# Substitutions in an antibody Fv directed at the Gloeobacter violaceus UPF0235 protein glr3835

Target sequence: MRSPLPPMPDPEAFPPGAVSVDAGGITLTVWAQPRASCSEVVGWQQNAFKVRLAAPPVEGKANAECVALIAAFFGVPRRQVSLVQGQQGRHKKIRIEAPADLLLVALQKLS

Starting Fv: VH: EVQLVQSGAEVKKPGSSVKVSCKASGYDFTSSFIHWVRQAPGQGLEWIGEIFPSAGYTNYNQKFKDRATLTVDKSTSTAYMELSSLRSEDTAVYYCARDDVELGYPSVLDIWGQGTLVTVSS VL: DIQMTQSPSSVSASVGDRVTITCKASQGISNYLAWYQQKPGKSPKLLIYAVDKLASGVPSRFSDSGSGTDFTLTISSLQPEDFATYFCQQSYSLPHTFGGGTKVEIK

In silico complex, binder last:
């Protein structure tokens, strides 16, 4: 018998299409801005999770830093965070494999 | 040459705090995690936590969460570990270690500092 | 927490011997395992990560095998500089944890 899933958070807490939830975790729509002065989570902007990356716009470096920043933000091992879409663009889909209720609580603190 | 150079040995009384520094050189300090690991005399290795210097985000071993504070100074490429409410069982060598994000494999500690002995005694 | 159990705790060996050290995880960790060498009074040094990747400058006499929960470090022909303590480390989950160590001593 599996444990019941936590209730979905208030839909108004997250922009439309920005967060996709399932039993294994979440998928975020991320807007990444490279060549920033520092790496940071900015918050919600234009229906995406906006991050700034210090890395140059060399695709491999910025993607690796994006994954590292997201993993550090949620406090999960980097192996649990992966780029699933948007490797060449600024808009990315980032998968986080962890209990969804814990991840959503972290996201609600931004709002 | 990639290096992590730590501050010198310290002798502390129970109940006090210690702050160990770890100065990085020879690589991009902001593109790697810094981990802190300790080793009590004659014993194995114990992970204290990690910091991502670019954003200052930290993860702690739950055992140390209420007593350990990891910080960085990006302008000097230096990481710090502060441990408060010291007890005699905190006597250990404290290491900083680099986890290079560009290695392509997470949480592998490829460069270690020389270690800082912290002795807690009355 | 994932517990890492190393065996043996020590081994006595001669130069030229084949030495094997085992590391067992309390749950599956895929290939998120690294090995470190530590000489007395020195900091640990990375030897192998991801089971099959040698760190820069590490001689090919060091190898690792296994997956999931059971891993083996092998030194195919022990050299004088290999007398040290060896630790495994899992990076699968937080907190990252180390094995208790295996001391390789001269016979």
């Amino acid at each position: 018998m599996r444990s019941p899933l936590p209730p979905m958070p208030d839909p108004e807490a997250f922009p439309p299409g920005a967060v996709s939830v399932d039993a294994g975790g979440i998928t975020l729509t991320v807007w990444a801005q490279p060549r920033a002065s520092c790496s940071e989570v900015v918050g919600w902007q234009q229906n995406a999770f906006k991050v700034r990356l210090a890395a140059p716009p060399v695709e491999g470096k910025a993607n690796a830093e994006c994954v590292a920043l997201i993993a550090a933000f949620f406090g999960v091992p980097r192996r649990q965070v992966s780029l699933v879409q948007g490797q060449q663009g600024r808009h990315k889909k980032i998968r986080i494999e962890a209990p969804a209720d814990l991840l959503l609580v972290a996201l609600q603190k931004l709002s | 040459e990639v290096q992590l150079v730590q501050s010198g040995a310290e002798v502390k009384k129970p109940g006090s705090s210690v702050k160990v520094s770890c100065k990085a050189s020879g690589y991009d300090f902001t593109s790697s995690f810094i981990h802190w690991v300790r080793q009590a005399p004659g014993q194995g290795l114990e992970w204290i936590g990690e910091i991502f210097p670019s954003a200052g985000y930290t993860n702690y071993n739950q055992k140390f969460k209420d007593r350990a504070t990891l910080t960085v100074d990006k302008s000097t490429s230096t990481a710090y570990m502060e441990l408060s409410s010291l007890r005699s069982e905190d006597t250990a060598v404290y290491y900083c270690a680099r986890d290079d994000v560009e290695l392509g494999y997470p949480s592998v500690l490829d460069i270690w500092g020389q270690g800082t002995l912290v002795t807690v005694s009355s | 927490d994932i517990q890492m159990t190393q065996s043996p705790s020590s081994v006595s060996a001669s130069v030229g011997d084949r030495v094997t050290i085992t590391c067992k995880a309390s749950q599956g960790i895929s290939n998120y395992l690294a090995w470190y060498q530590q000489k007395p009074g020195k900091s640990p040094k990375l030897l192998i990560y991801a089971v099959d990747k040698l760190a820069s400058g590490v001689p090919s006499r060091f190898s690792d095998s296994g997956s999931g929960t059971d891993f083996t470090l092998t030194i195919s022909s022990l050299q004088p500089e290999d007398f040290a303590t060896y630790f495994c480390q899992q990076s699968y989950s937080l907190p990252h944890t180390f094995g208790g160590g295996t001391k390789v001593e001269i016979k």

The site on glr3835 comprised a helical face running from Lys61 to Phe73, a nearby loop around Ser39, and a turn from Gly75 to Pro77 that led into Arg78 and Arg79. Target residues are written without a prefix, while H: and L: mark the binder's heavy and light chains, each numbered sequentially.

In the starting design, H:Phe33, H:Phe52 and H:Tyr57 covered the nonpolar patch formed by Ala68, Leu69, Ala72 and Phe73. CDR-H3 stretched from Lys61 to Arg78, and the light chain met Val76, Pro77 and Arg79. All structures and effects on binding described here were computed, and none was tested by experiment. Each variant was built on, and compared with, the best design so far, called the incumbent.

Variant 1. The predicted consequence of H:E102Q was stronger binding, and this variant became the incumbent. Both the old glutamate and the new glutamine in CDR-H3 lay against Lys61. The glutamate had formed no salt bridge there, so a neutral amide may have kept the contact at a lower cost in shedding water.

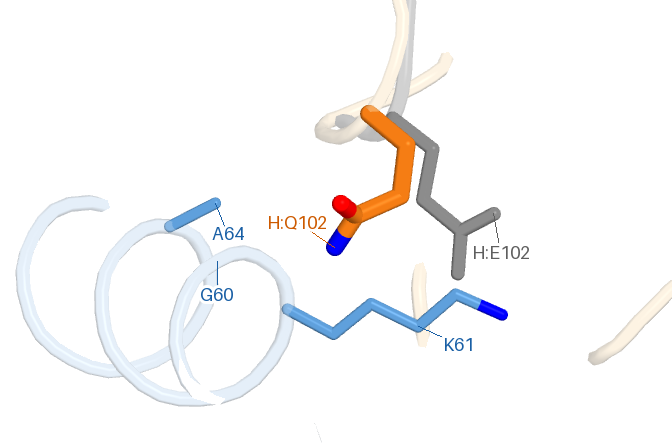
H:E102Q beside Gly60, Lys61 and Ala64, with the old side chain gray, the new one orange and target residues blue. Here and below, any dashes link polar atoms that lie close in one sampled model; the text follows the consensus of the predictions, so the two can differ.

Variant 2. In the H:Y57L variant, modeled recognition of the target was poorer. The CDR-H2 tyrosine had spanned Val41, Leu69, Ala72 and Phe73, whereas leucine reached only Ala72 and Phe73. H:Phe52 also exchanged Ala72 for Glu65, and H:Ser54 lost its hydrogen bond to the Ser39 backbone. In this background, the smaller side chain apparently gave up nonpolar coverage without adequate compensation.

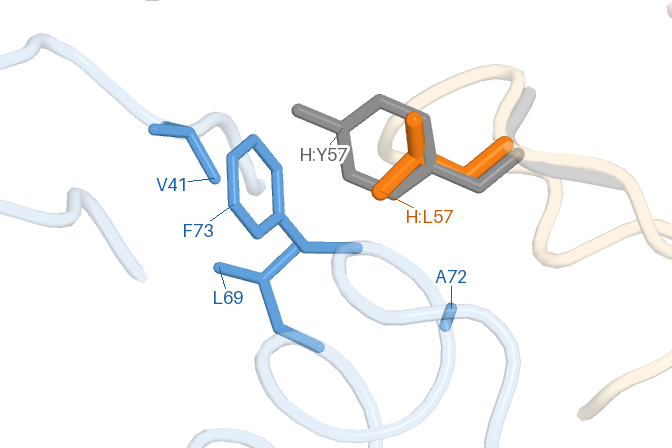
H:Y57L with target residues Val41, Leu69, Ala72 and Phe73.

Variant 3. For H:V101F, the model indicated that binding was probably impaired, and valine was kept. The CDR-H3 valine had rested on Ala64 and Ala68, and phenylalanine extended this to Glu65 and Arg78. However, H:Asn59 parted from Gly75 and L:Leu94 from Pro77. The bulky ring may have won its local contacts by tilting the binder away from the turn.

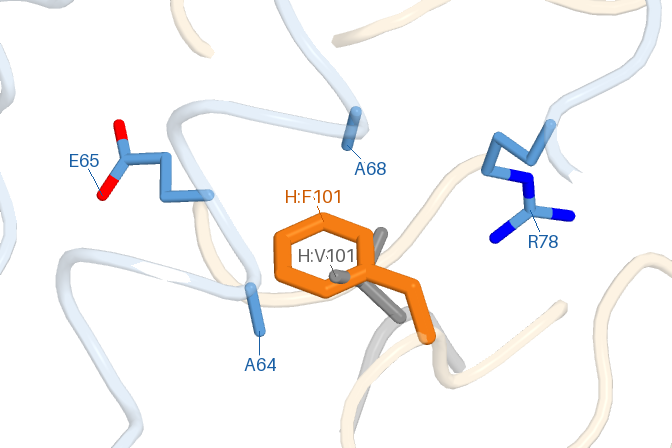
H:V101F with Ala64, Glu65, Ala68 and Arg78.

Variant 4. Following H:Y57L/H:V101G/H:P106N, the binder was expected to hold the target less tightly. H:Leu57 again fell short of Val41 and Leu69, H:Gly101 gave up Ala64 and Ala68, and H:Asn106 only grazed Arg78, against which the proline had rested. H:Tyr105 reached Val67 and Arg78, but H:Gln102 left Lys61. Lost nonpolar surface and a looser CDR-H3 were plausible causes, though no single substitution could be blamed.

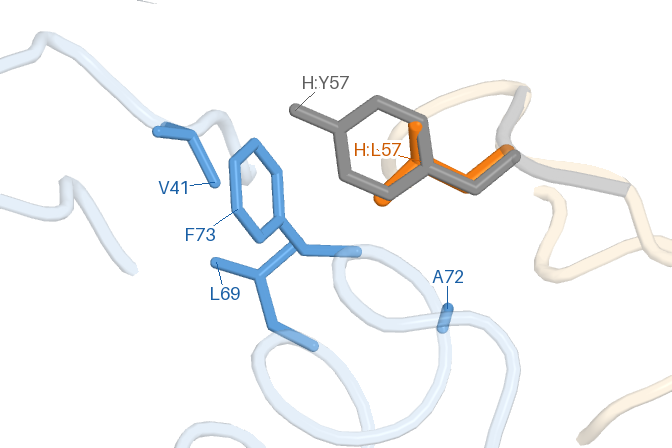
H:Y57L in variant 4, with Val41, Leu69, Ala72 and Phe73.

Variant 5. For the binder carrying H:D99R, predicted association was strongly disfavored relative to the incumbent. H:Asp99 in CDR-H3 had formed a salt bridge with Arg78, and after the charge reversal the binder could not be placed reliably on the target. Arginine presumably both removed an attraction and set a bulky positive group against a like charge.

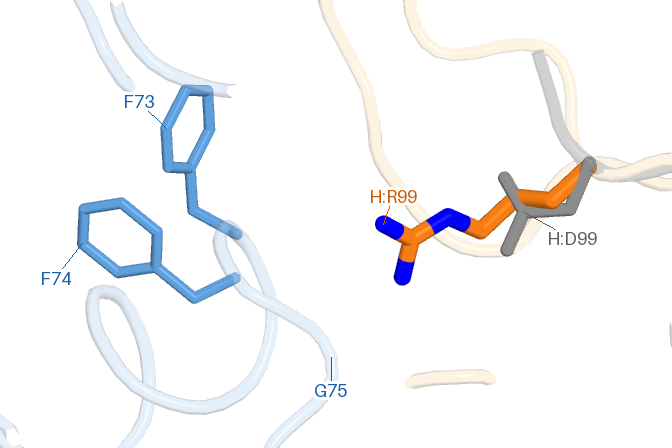
H:D99R with Phe73, Phe74 and Gly75, the old binder laid onto the new pose.

Variant 6. Computed against the incumbent, H:S107E/L:Y32H/L:Y92E was negative for binding. H:Glu107 replaced serine's hydrogen bond to Arg78 with a salt bridge, and L:His32, L:Ser91 and the H:Pro106 backbone gained hydrogen bonds to Arg79. Yet L:Glu92 in CDR-L3 lost the tyrosine's close contact and backbone hydrogen bond with Arg79, and H:Phe33 left Ala68. The added polar bonds apparently did not repay these losses.

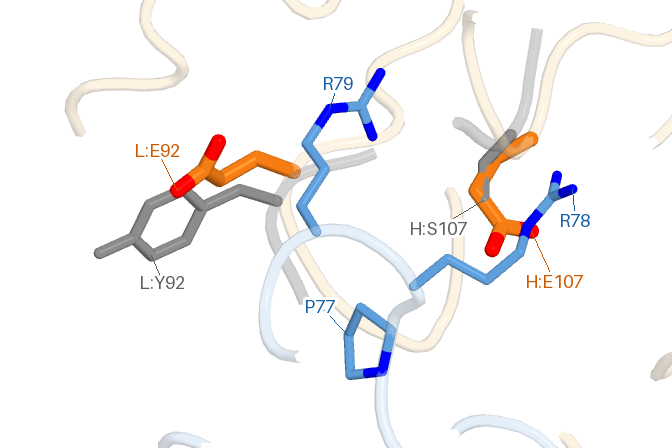
L:Y92E and H:S107E with Pro77, Arg78 and Arg79.

Variant 7. The predicted consequence of H:Q102D/H:P106D/L:Y92D was greatly weakened binding. The original residues had lain against Lys61, Arg78 and Arg79, respectively, and no dependable arrangement of the complex emerged without them. Although aspartate complemented each partner in charge, its short side chain may have offered too little surface to offset the cost of burying it.

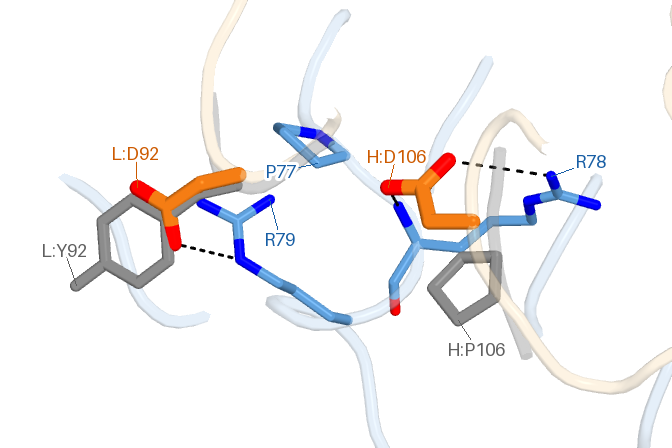
H:P106D and L:Y92D with Pro77, Arg78 and Arg79.

Variant 8. In the H:N59S/H:D99E/L:Y32Q variant, predicted recognition was far poorer. In the incumbent, H:Asn59 met Gly75, H:Asp99 paired with Arg78 and L:Tyr32 lay along Arg79. The variant's position on the target was too uncertain for its contacts to be read, so the effect of lengthening the acid could not be separated from those of shortening the asparagine and removing the ring.

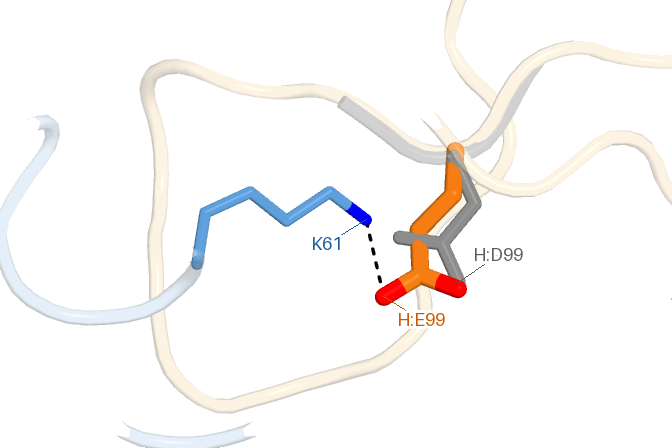
H:D99E with Lys61, the old binder superposed on the new pose.

Variant 9. For H:F52H, the model indicated severely impaired binding. H:Phe52 in CDR-H2 had covered Ala68, Leu69 and Ala72, and with histidine the complex had no well-defined geometry. The smaller, more polar ring probably suited this patch poorly, since alanine and leucine side chains offer its nitrogens no hydrogen-bond partners.

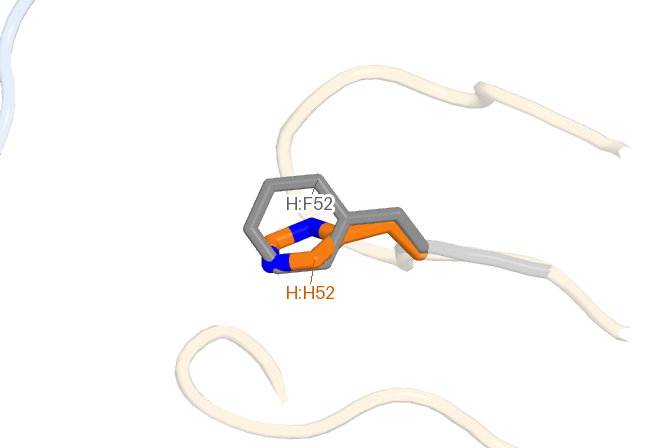
H:F52H, the old binder laid onto the new pose, with no target residue near enough to draw.

Variant 10. Following H:Q102L, the binder was expected to bind less tightly, leaving variant 1 as the incumbent. Leucine lay against Lys61 just as glutamine had, so the contacts did not explain the difference. A branched hydrocarbon may simply have been a poorer neighbor for lysine than a flexible amide.

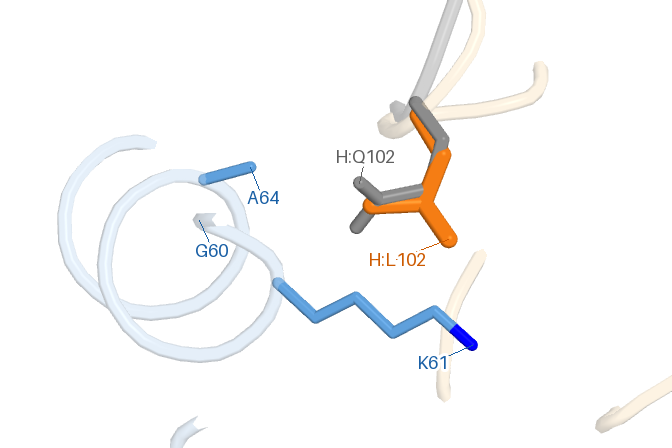
H:Q102L with Gly60, Lys61 and Ala64.

Variant 11. For the binder carrying H:Y57L/H:V101I/H:S107D, predicted association was strongly favored, and it became the new incumbent. Where serine had offered Arg78 only a hydrogen bond, H:Asp107 formed a salt bridge to it, nestled against Pro77 and Arg78, and hydrogen-bonded to the backbone of Arg78 and Arg79. H:Ile101 kept Ala68 and exchanged Ala64 for Glu65 and Arg78, while H:Leu57 retained only Ala72 and Phe73. Elsewhere, H:Ser54 bonded to Glu65, H:Asn59 bonded to the Ala72 backbone and H:Ala55 met Ser39. The backbone hydrogen bonds joining H:Ser54 to Ser39 and L:Tyr92 to Arg79 were lost, as was the contact of H:Gln102 with Lys61. Aspartate is well suited to capping exposed backbone amides, which could explain the gain, but no substitution was isolated. Since H:Y57L alone had been unfavorable, its partners either outweighed it or changed its effect.

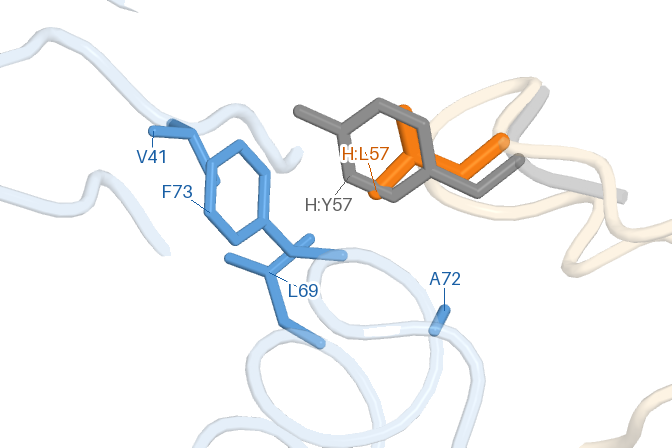
H:Y57L in variant 11, with Val41, Leu69, Ala72 and Phe73.

Variant 12. Computed against the new incumbent, L:V51T was roughly neutral for binding and was not kept. Neither valine nor the similarly shaped threonine made lasting contact with the target from this CDR-L2 position. A hydrogen bond appeared between H:Tyr105 and Arg79, without evident benefit.

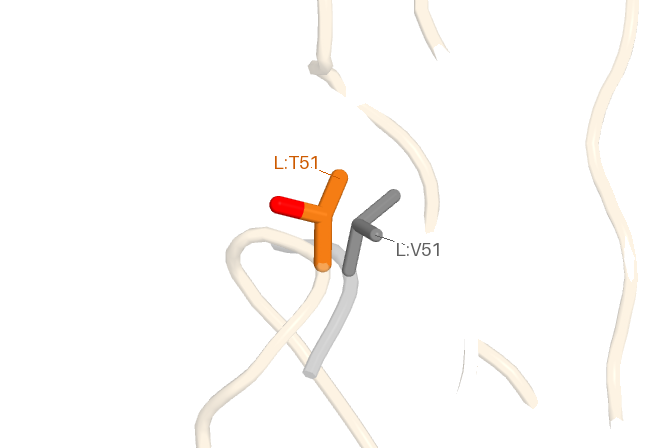
L:V51T, with no target residue close enough to draw.

Variant 13. The predicted consequence of H:Y105P was stronger binding, and this variant became the incumbent. The tyrosine had held no steady contact, and proline only brushed Arg78. H:Gln102 regained Lys61 and L:Asn31 formed a hydrogen bond to Arg79, although H:Phe52 left Ala72. The benefit was probably indirect, with proline restricting the CDR-H3 backbone to a shape that suited its neighbors.

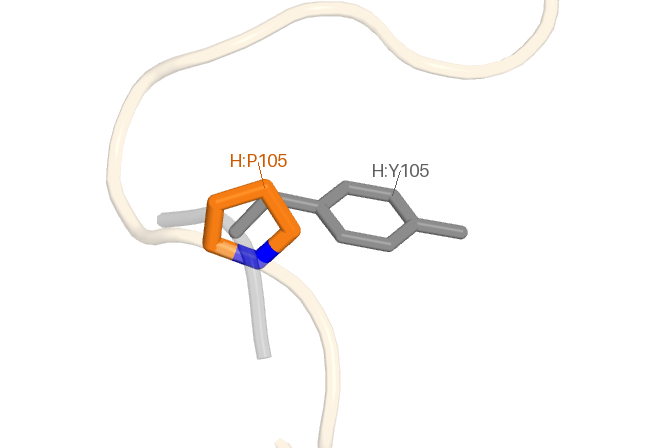
H:Y105P, with no target residue close enough to draw.

Variant 14. In the H:D99E/L:S91Y/L:Y92T variant, modeled recognition was intact but no better, so the incumbent stood. H:Glu99 kept the salt bridge to Arg78, which also paired with H:Glu50 and H:Asp107. In CDR-L3, serine had skimmed Pro77 and the tyrosine backbone had bonded to Gln80, whereas both replacements bonded to Arg79 through their backbones. Against these gains, Arg78 lost its contacts with H:Ile101 and the H:Asp100 backbone, and H:Pro106 left Arg79. H:Glu99 was thus tolerated in this setting, despite the result of variant 8.

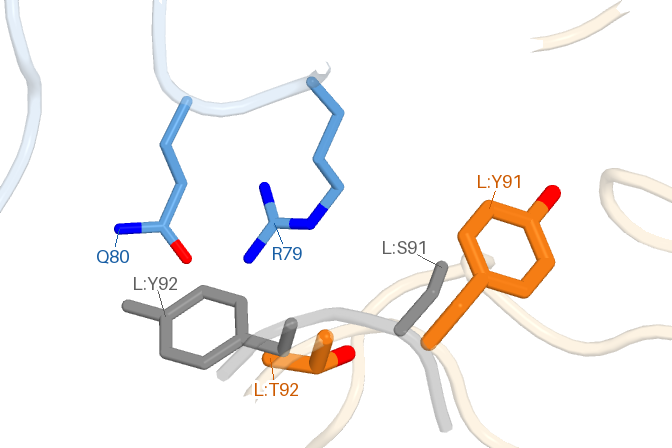
L:Y92T and L:S91Y with Arg79 and Gln80.

Variant 15. For H:Q102M/L:S91T/L:L94H, the model indicated impaired binding. Methionine kept the Lys61 contact and L:Thr91 stayed peripheral, but L:His94 covered only Val76 and Pro77, where leucine had also reached Gly75. H:Leu57 lost Phe73, and the hydrogen bonds from H:Asn59 to Ala72 and H:Asp100 to Arg78 disappeared. New heavy-chain contacts with Ala64, Ala72 and Gly75 did not compensate. A polar ring on the nonpolar turn was a plausible cause, though it was not tested alone.

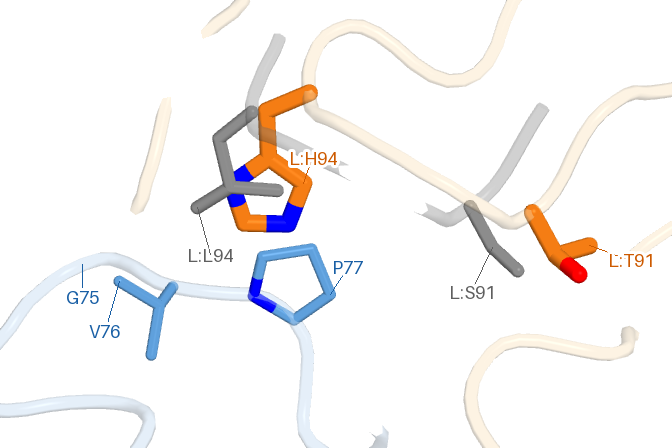
L:L94H and L:S91T with Gly75, Val76 and Pro77.

Variant 16. Following H:L57Y/H:D107S/L:S91T, the binder was expected to bind less tightly. The restored tyrosine recovered Val41 and Leu69 and bonded to the Val41 backbone, while H:Ser54 exchanged Glu65 for closer contact with Ser39. However, H:Ser107 scarcely reached Arg78 and lacked aspartate's bonds to the target backbone, H:Phe33 left Arg78, and L:Thr91 made no lasting contact. This suggested that the hold around Arg78 mattered more than broader coverage of the helix.

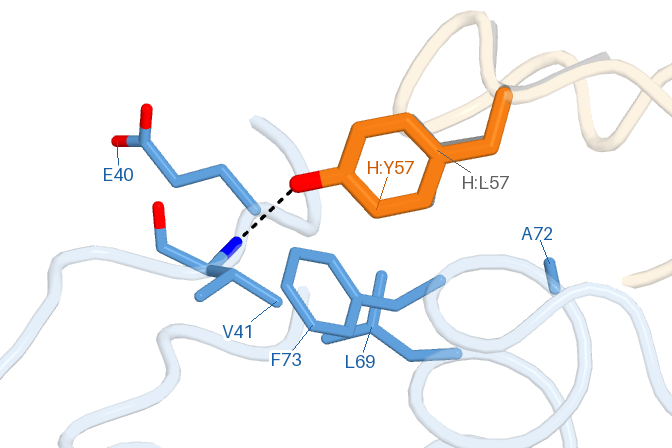
H:L57Y with Glu40, Val41, Leu69, Ala72 and Phe73.

Variant 17. For the binder carrying H:S54A/H:Q102M/L:S91T, predicted association was on par with the incumbent, which was retained. Alanine forfeited serine's hydrogen bonds to Ser39 and Glu65, L:Asn31 released Arg79, and L:Thr91 remained marginal. In possible compensation, H:Met102 met Gly60 as well as Lys61, H:Asp28 formed a salt bridge to Lys61, H:Phe52 regained Ala72 and H:Ile101 reached Ala64. Because H:Q102M/L:S91T was tolerated here, L:L94H became the likelier source of the loss in variant 15.

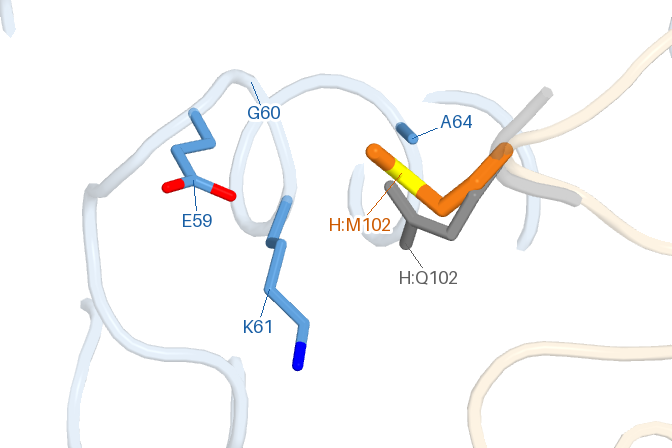
H:Q102M with Glu59, Gly60, Lys61 and Ala64.

Variant 18. Computed against an incumbent that now contained H:Pro105, L:V51T was again essentially flat for binding and was not adopted. The position had no stable partner on the target with either side chain, and renewed contact between H:Phe52 and Ala72 brought no clear advantage.

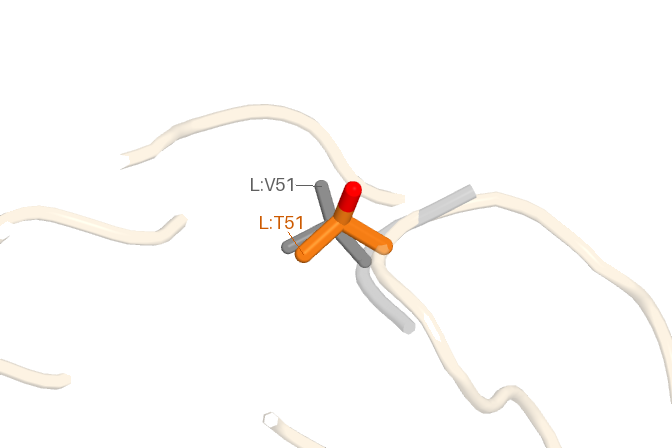
L:V51T in variant 18, with no target residue near enough to draw.

The best design overall was variant 13, which carried H:Y57L/H:V101I/H:E102Q/H:Y105P/H:S107D and an unchanged light chain. Its interface was modeled with confidence, and it was predicted to bind far better than the starting Fv.

Final Fv: VH: EVQLVQSGAEVKKPGSSVKVSCKASGYDFTSSFIHWVRQAPGQGLEWIGEIFPSAGLTNYNQKFKDRATLTVDKSTSTAYMELSSLRSEDTAVYYCARDDIQLGPPDVLDIWGQGTLVTVSS VL: DIQMTQSPSSVSASVGDRVTITCKASQGISNYLAWYQQKPGKSPKLLIYAVDKLASGVPSRFSDSGSGTDFTLTISSLQPEDFATYFCQQSYSLPHTFGGGTKVEIK

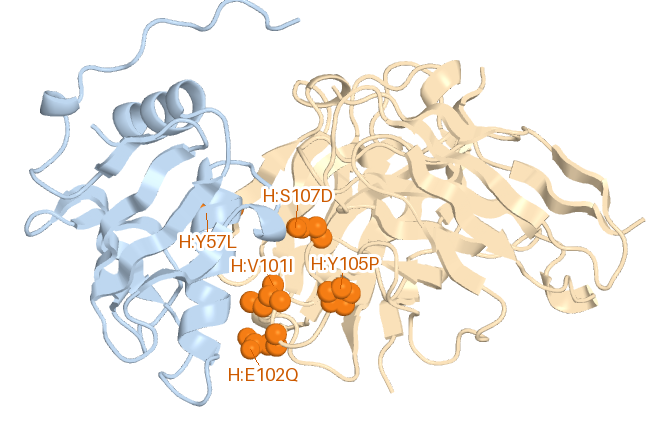
The final complex, with the target pale blue, the binder pale orange and side chains that differ from the start as orange spheres.

The predictions favored a binder that surrounded Arg78 and Arg79 with well-placed acids and close-fitting neighbors. H:Asp99 supplied a salt bridge, H:Asp107 engaged the backbone of both arginines, and H:Phe33, H:Ile101, H:Pro106 and L:Tyr32 lay alongside. The helix and turn called for nonpolar side chains: aromatic rings at H:Phe33 and H:Phe52, a medium aliphatic residue at H:Ile101, and L:Leu94 over Gly75 to Pro77. H:Leu57 appeared in an improved design only together with H:Ile101 and H:Asp107. Neutral H:Gln102 beside Lys61 and the presumably stiffening H:Pro105 were each favored as single substitutions.

The predictions argued against a positive charge in place of H:Asp99, histidine in place of H:Phe52 and leucine in place of H:Gln102. Less firmly, they disfavored a large ring in place of H:Val101 and histidine in place of L:Leu94. Combinations that replaced L:Tyr92 or H:Pro106 with acids also fared poorly, so even at this basic site, added negative charge was favored only where it fitted the target closely and left the surrounding nonpolar contacts largely in place.